User: The target is the bacterial dual-action ribosomal maturation protein DarP.

Target sequence: MTDNSHQLDDINPHTGEPYKIRPNKTQLKREMKVLHDLGRELVELAQNKLDEVTLSERMYDAVVSAKKMKKAALQRQFRFISSIMDEEDVDTIQLELKQLALPQQKEVEALHQLENWRDQLIAGDNALIEQLVTEIEADRQHIRQLVRNANKETQQNKPPKSSRLLFQYLKELQENAE

Starting antibody Fv, with heavy chain (HC) and light chain (LC) each numbered sequentially: VH: QVQLVQSGAEVKKPGSSVKVSCKASGGSISSGAISWVRQAPGQGLEWMGWIFAKFGWINYAQKFQGRVIITADESSNTAYMELNSLKSEDTAVYYCAKGEDGYFNVSRGIHGFYMGIWGQGTMVTVSS VL: DIVLTQTPLSLPVSLGDQASISCRSSQSYVDLLGRYLLHWYLQKPGQSPKLLIYKVSNRASGVPDRFSGSGSGTDFTLKISRVEAEDLGVYFCSQDNYGLSFTFGAGTKLELK

Reply: All structures and binding outcomes here are computed predictions, not measurements.

User: Is the design with HC F52V/Y103F and LC L32K predicted to lose affinity?

Reply: Yes, a large loss is predicted. In the parent sequence, HC F52 (CDR-H2) packs against target E57, HC Y103 (CDR-H3) against the target's T54–S56 loop, and LC L32 (CDR-L1) against target L95 and E96. The edits remove a ring, drop a hydroxyl and charge a hydrophobic contact. No reliable complex emerges, so the cause is unresolved.

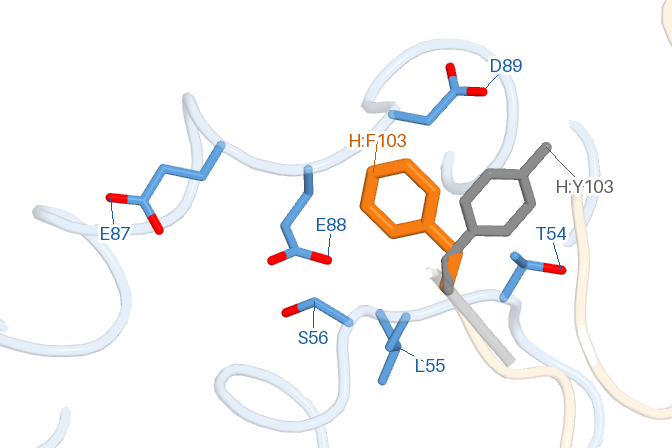
HC Y103F near target T54–S56 and E87–D89, with the old side chain gray, the new one orange and target residues blue. Only one of the repeated predictions is pictured each time, with dashes for its possible hydrogen bonds; a bond that most other predictions lack is treated as absent in the text.

User: Does HC H111Y with LC Y29F/L32I bring stronger predicted binding than the parent sequence?

Reply: No, predicted binding is about the same, so the parent stays. The antibody shifts: HC 111 in CDR-H3 leaves target T54, while LC 32 moves from target L95 and E96 onto T54. LC 29 makes no lasting contact either way. Some packing on target S56 and E57 disappears, but LC D31 also moves away from the like-charged target D89, so gains and losses may cancel.

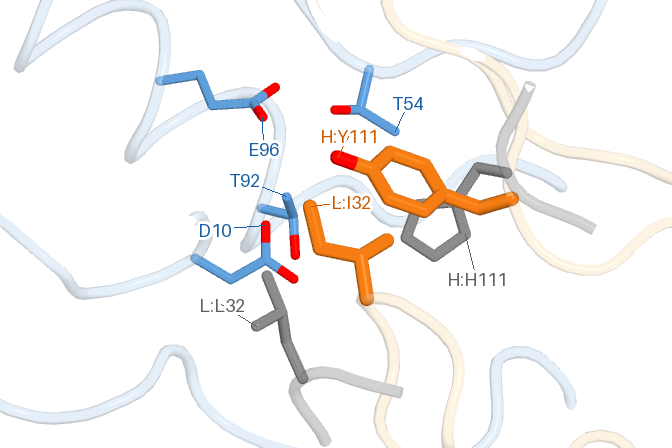
LC L32I and HC H111Y near target T54, T92 and E96, with the old binder overlaid on the new pose.

User: True or false: HC F104L with LC L32I/L100P would favor binding in the model.

Reply: True, and this becomes the parent sequence. At HC 104 in CDR-H3, leucine gives up phenylalanine's contact with target S56 but retains the backbone hydrogen bond to target L55 and the packing on E57 and Y60. A smaller hydrophobic side chain may fit more comfortably there. LC I32 now rests on target T92, while LC 100 in CDR-L3 has no stable contact before or after. No edit can take sole credit.

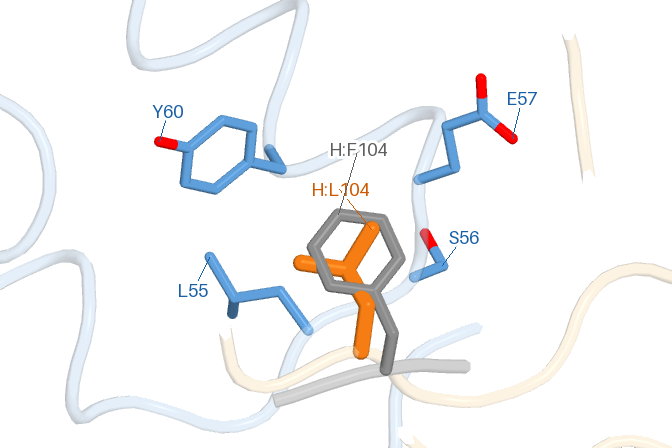
HC F104L beside target L55, S56, E57 and Y60.

User: Give me a call on HC Y103P with LC D31V/Y98L: keep, cut or indifferent?

Reply: Cut; predicted binding worsens sharply, with no dependable pose. HC Y103 packs on target T54 in the parent, whereas neither LC position holds a steady contact. Proline removes the ring and constrains the backbone, possibly distorting CDR-H3, though the LC edits may contribute.

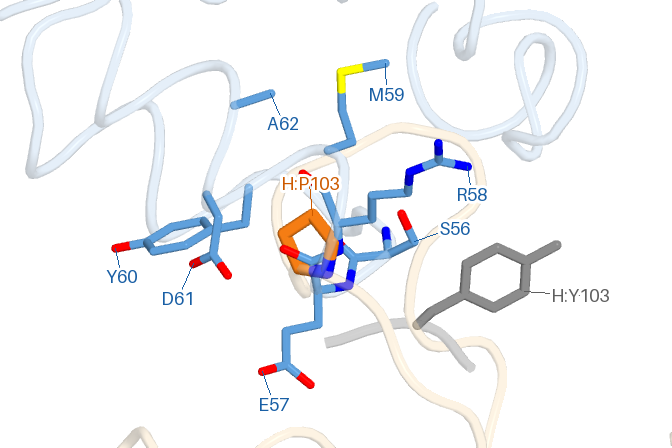
HC Y103P overlaid on the parent's pose, with target S56–A62.

User: Is HC G102L/L104Q/S107N with LC L33P expected to outperform the parent sequence?

Reply: No, it is expected to underperform badly, and its placement is uncertain. In the parent, HC G102 grazes target L55–E57, HC L104 packs on E57 and Y60, and HC S107 hydrogen-bonds to the backbone of target D51. LC L33 lies against target D89. Added bulk at HC 102 and 107, polarity at HC 104 or a stiffer CDR-L1 could each disturb the fit.

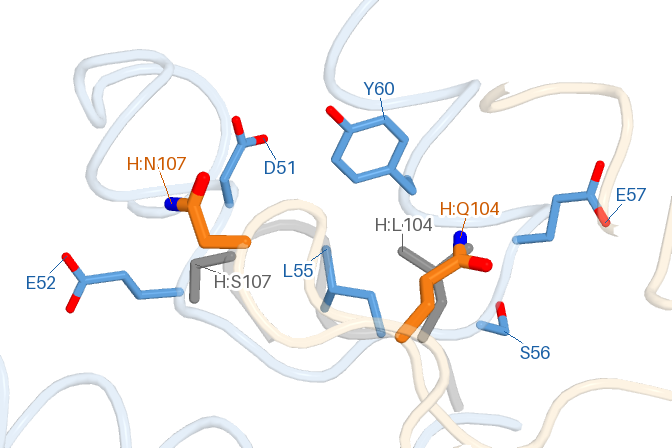
HC L104Q/S107N overlaid on the parent's pose, near target D51, E52, L55–E57 and Y60.

User: Does HC F52T/Y103E/S107P lose predicted affinity?

Reply: Yes, heavily, and the model finds no convincing complex. The edits remove the rings packing on target E57 and T54 and bring a negative charge toward an acidic surface. Proline also lacks serine's hydroxyl and backbone NH, so it is unlikely to preserve the hydrogen bonding to target D51.

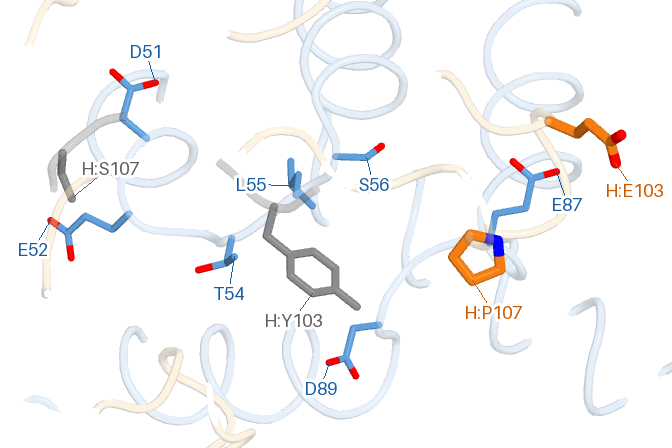
HC Y103E/S107P overlaid on the parent's pose, near target D51, E52 and T54–S56.

User: Does HC Y103S alone strengthen predicted binding?

Reply: No, predicted binding weakens greatly, leaving no trustworthy pose. This isolates the tyrosine that packs on target T54. Serine keeps a hydroxyl but loses the ring, which suggests that the ring supports the contact or the shape of CDR-H3. Whether phenylalanine would suffice remains open, since it appears only with other edits.

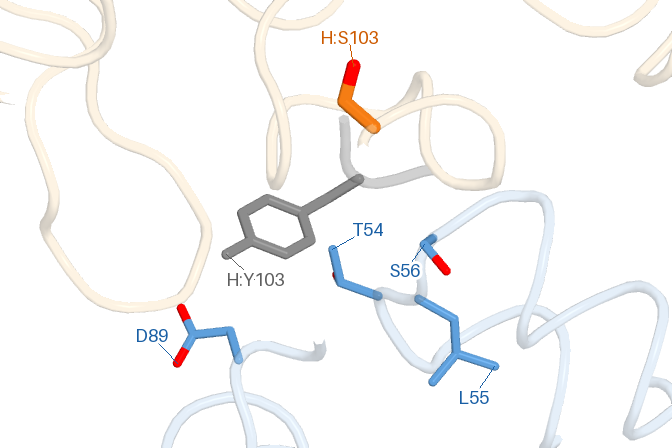
HC Y103S overlaid on the parent's pose, near target T54–S56 and D89.

User: True or false: the model would favor HC L104Y over the parent sequence.

Reply: False; predicted binding falls steeply, with no reliable pose. HC L104 packs on target E57 and Y60 while its backbone bonds to target L55. The starting phenylalanine also fits there, so a ring alone is probably not the problem. Tyrosine's extra length and polar hydroxyl may be hard to accommodate.

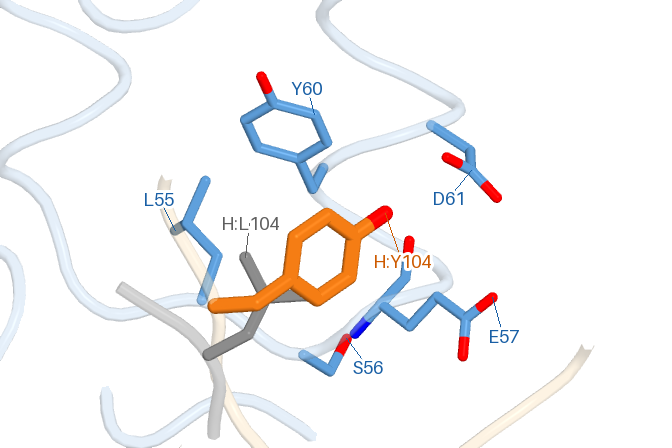
HC L104Y overlaid on the parent's pose, near target L55–E57, Y60 and D61.

User: Keep, cut or indifferent on HC S31N/F55L/L104G?

Reply: Cut; computed binding is far worse and the pose is unresolved. In the parent, HC S31 in CDR-H1 hydrogen-bonds to target E57, and both HC F55 in CDR-H2 and HC L104 pack on target Y60. Shrinking one hydrophobic side chain and deleting the other plausibly leaves Y60 poorly covered, though the individual effects are unknown.

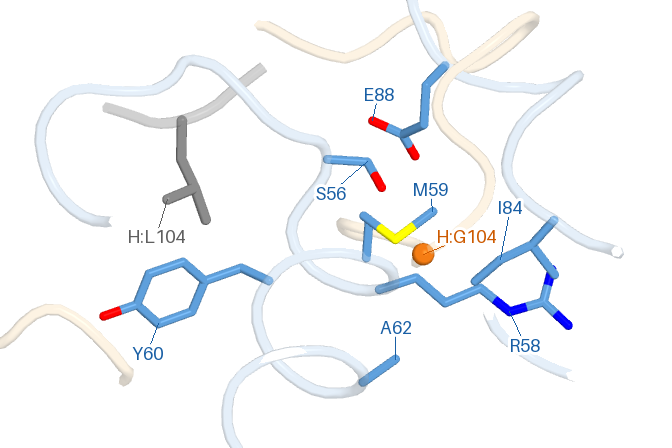
HC L104G overlaid on the parent's pose, with target S56, R58–Y60 and A62.

User: Does HC S30R/F52W/G102S with LC I32S outperform the parent sequence in the predictions?

Reply: No, it underperforms by a wide margin and yields no credible complex. HC S30 has no persistent contact in the parent, but HC F52 and G102 lie by target E57, where larger residues might crowd. Serine at LC 32 also removes the hydrophobic side chain resting on target T92.

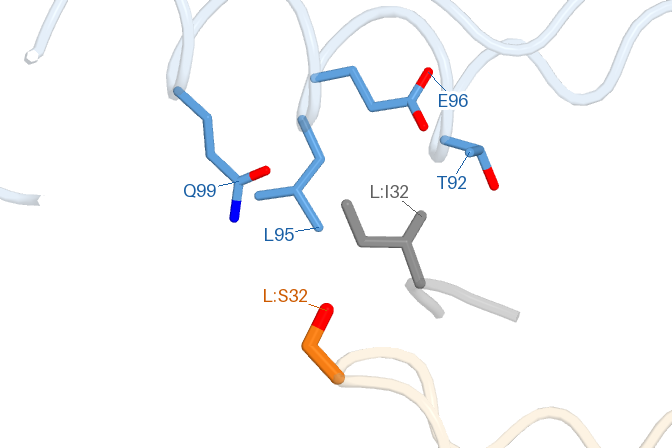
LC I32S overlaid on the parent's pose, near target T92, L95, E96 and Q99.

User: Is HC H111Y alone predicted to lose affinity?

Reply: No, it gains predicted affinity and becomes the parent sequence. Neither histidine nor tyrosine touches the target consistently here, so contacts do not explain the gain. The same edit appears in the earlier neutral design, suggesting that its effect depends on the surrounding sequence.

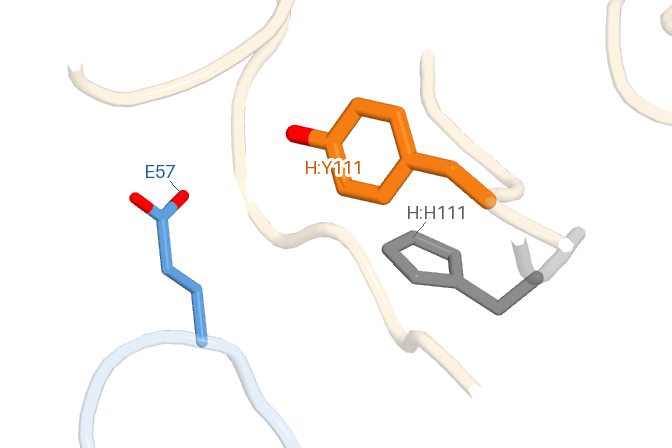
HC H111Y with target E57.

User: Does HC K54N/L104V/S107Y bring stronger modelled binding?

Reply: No, modelled binding is much weaker, with no settled pose. HC K54 in CDR-H2 forms salt bridges with target E57 and D61, which neutral asparagine cannot replace. Valine shortens the side chain reaching target Y60, and tyrosine adds bulk where serine fits against target D51 and E52. Any of these could matter.

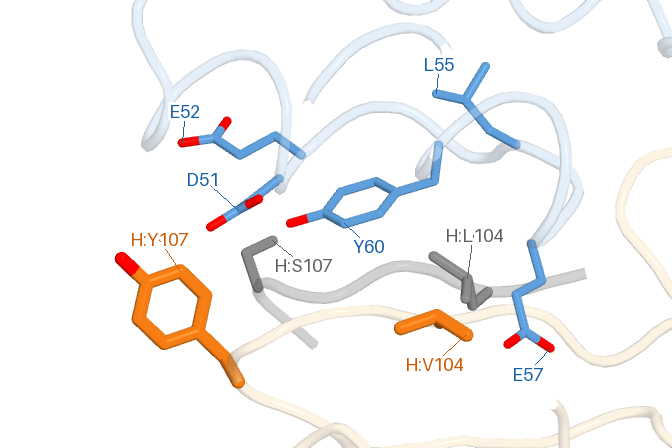
HC L104V/S107Y overlaid on the parent's pose, near target D51, E52, L55, E57 and Y60.

User: True or false: HC F52L/F55L/S107D/Y111K would improve predicted binding.

Reply: False; it is strongly disfavored, and no clear pose is predicted. The leucines replace rings packing on target E57 and Y60, while aspartate at HC 107 would probably be repelled by target D51 and E52. The design also discards the favorable HC Y111, although that residue has no steady contact in the parent.

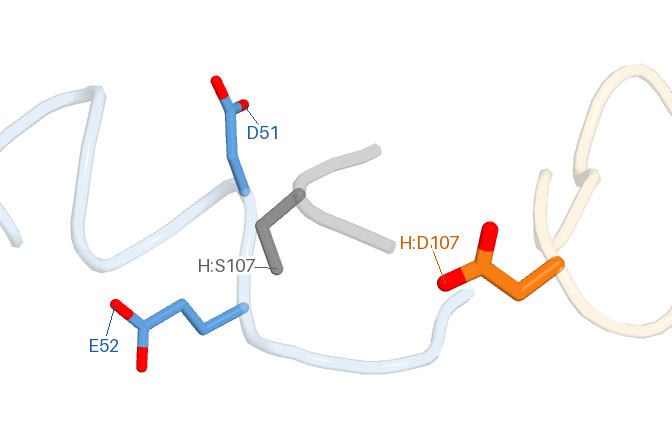
HC S107D overlaid on the parent's pose, beside target D51 and E52.

User: What is the call on HC S31D/D101G/G112N with LC Y29F?

Reply: Keep; predicted binding improves. HC 31 loses its hydrogen bond to target E57 and sits near the like-charged target D61, which looks unfavorable, and the other edited positions have no stable contacts before or after. However, the pose shifts. HC Y111 now packs on and hydrogen-bonds to target E57, while HC K54 loses its E57 salt bridge and packs on target D61. HC N105 stops packing on target E52. The edits flanking the CDR-H3 tip may permit this rearrangement, but none is tested alone.

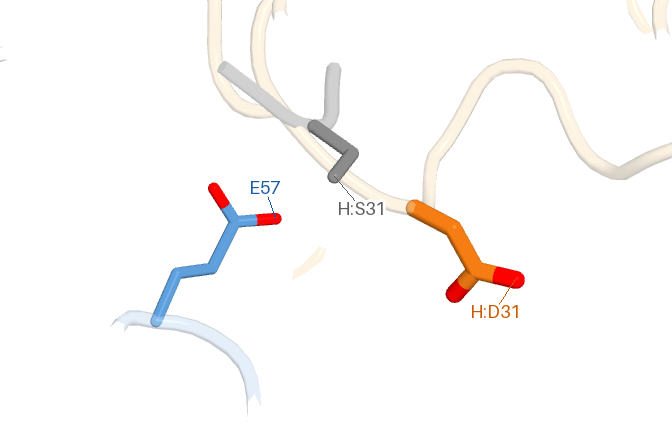
HC S31D with target E57.

User: Which design is best overall, and what does this target want?

Reply: That last design is best, with a confidently modelled interface and far better predicted binding than the start. It carries HC S31D/D101G/F104L/H111Y/G112N and LC Y29F/L32I/L100P.

Final sequence: VH: QVQLVQSGAEVKKPGSSVKVSCKASGGSISDGAISWVRQAPGQGLEWMGWIFAKFGWINYAQKFQGRVIITADESSNTAYMELNSLKSEDTAVYYCAKGEGGYLNVSRGIYNFYMGIWGQGTMVTVSS VL: DIVLTQTPLSLPVSLGDQASISCRSSQSFVDILGRYLLHWYLQKPGQSPKLLIYKVSNRASGVPDRFSGSGSGTDFTLKISRVEAEDLGVYFCSQDNYGPSFTFGAGTKLELK

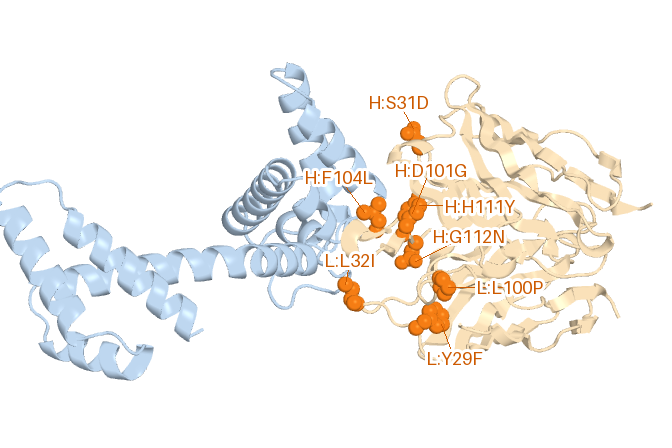
The final complex, with the target pale blue, the binder pale orange and side chains that differ from the start as orange spheres.

The predictions favor a CDR-H3 that hydrogen-bonds along target D51–E57, largely through its backbone: HC G102 to E57, L104 to L55, and V106 and S107 to D51. HC N105 adds polar bonds to target E52 and T54. Target Y60 suits hydrophobic cover from HC F55, W57, L104 and V106. The acidic face suits aromatic HC F52 and Y111 against target E57, and positive HC K54 against target D61. LC L33 adds packing on target D89 and T92.

The clearest predicted preferences are tyrosine over histidine at HC 111, leucine over tyrosine at HC 104, and tyrosine over serine at HC 103, even though HC Y103 has no steady contact in the final pose. On weaker evidence from combined edits, the predictions favor keeping phenylalanine at HC 52 and 55, glycine at HC 102 and serine at HC 107, and avoiding proline or acidic residues at HC 103 and 107.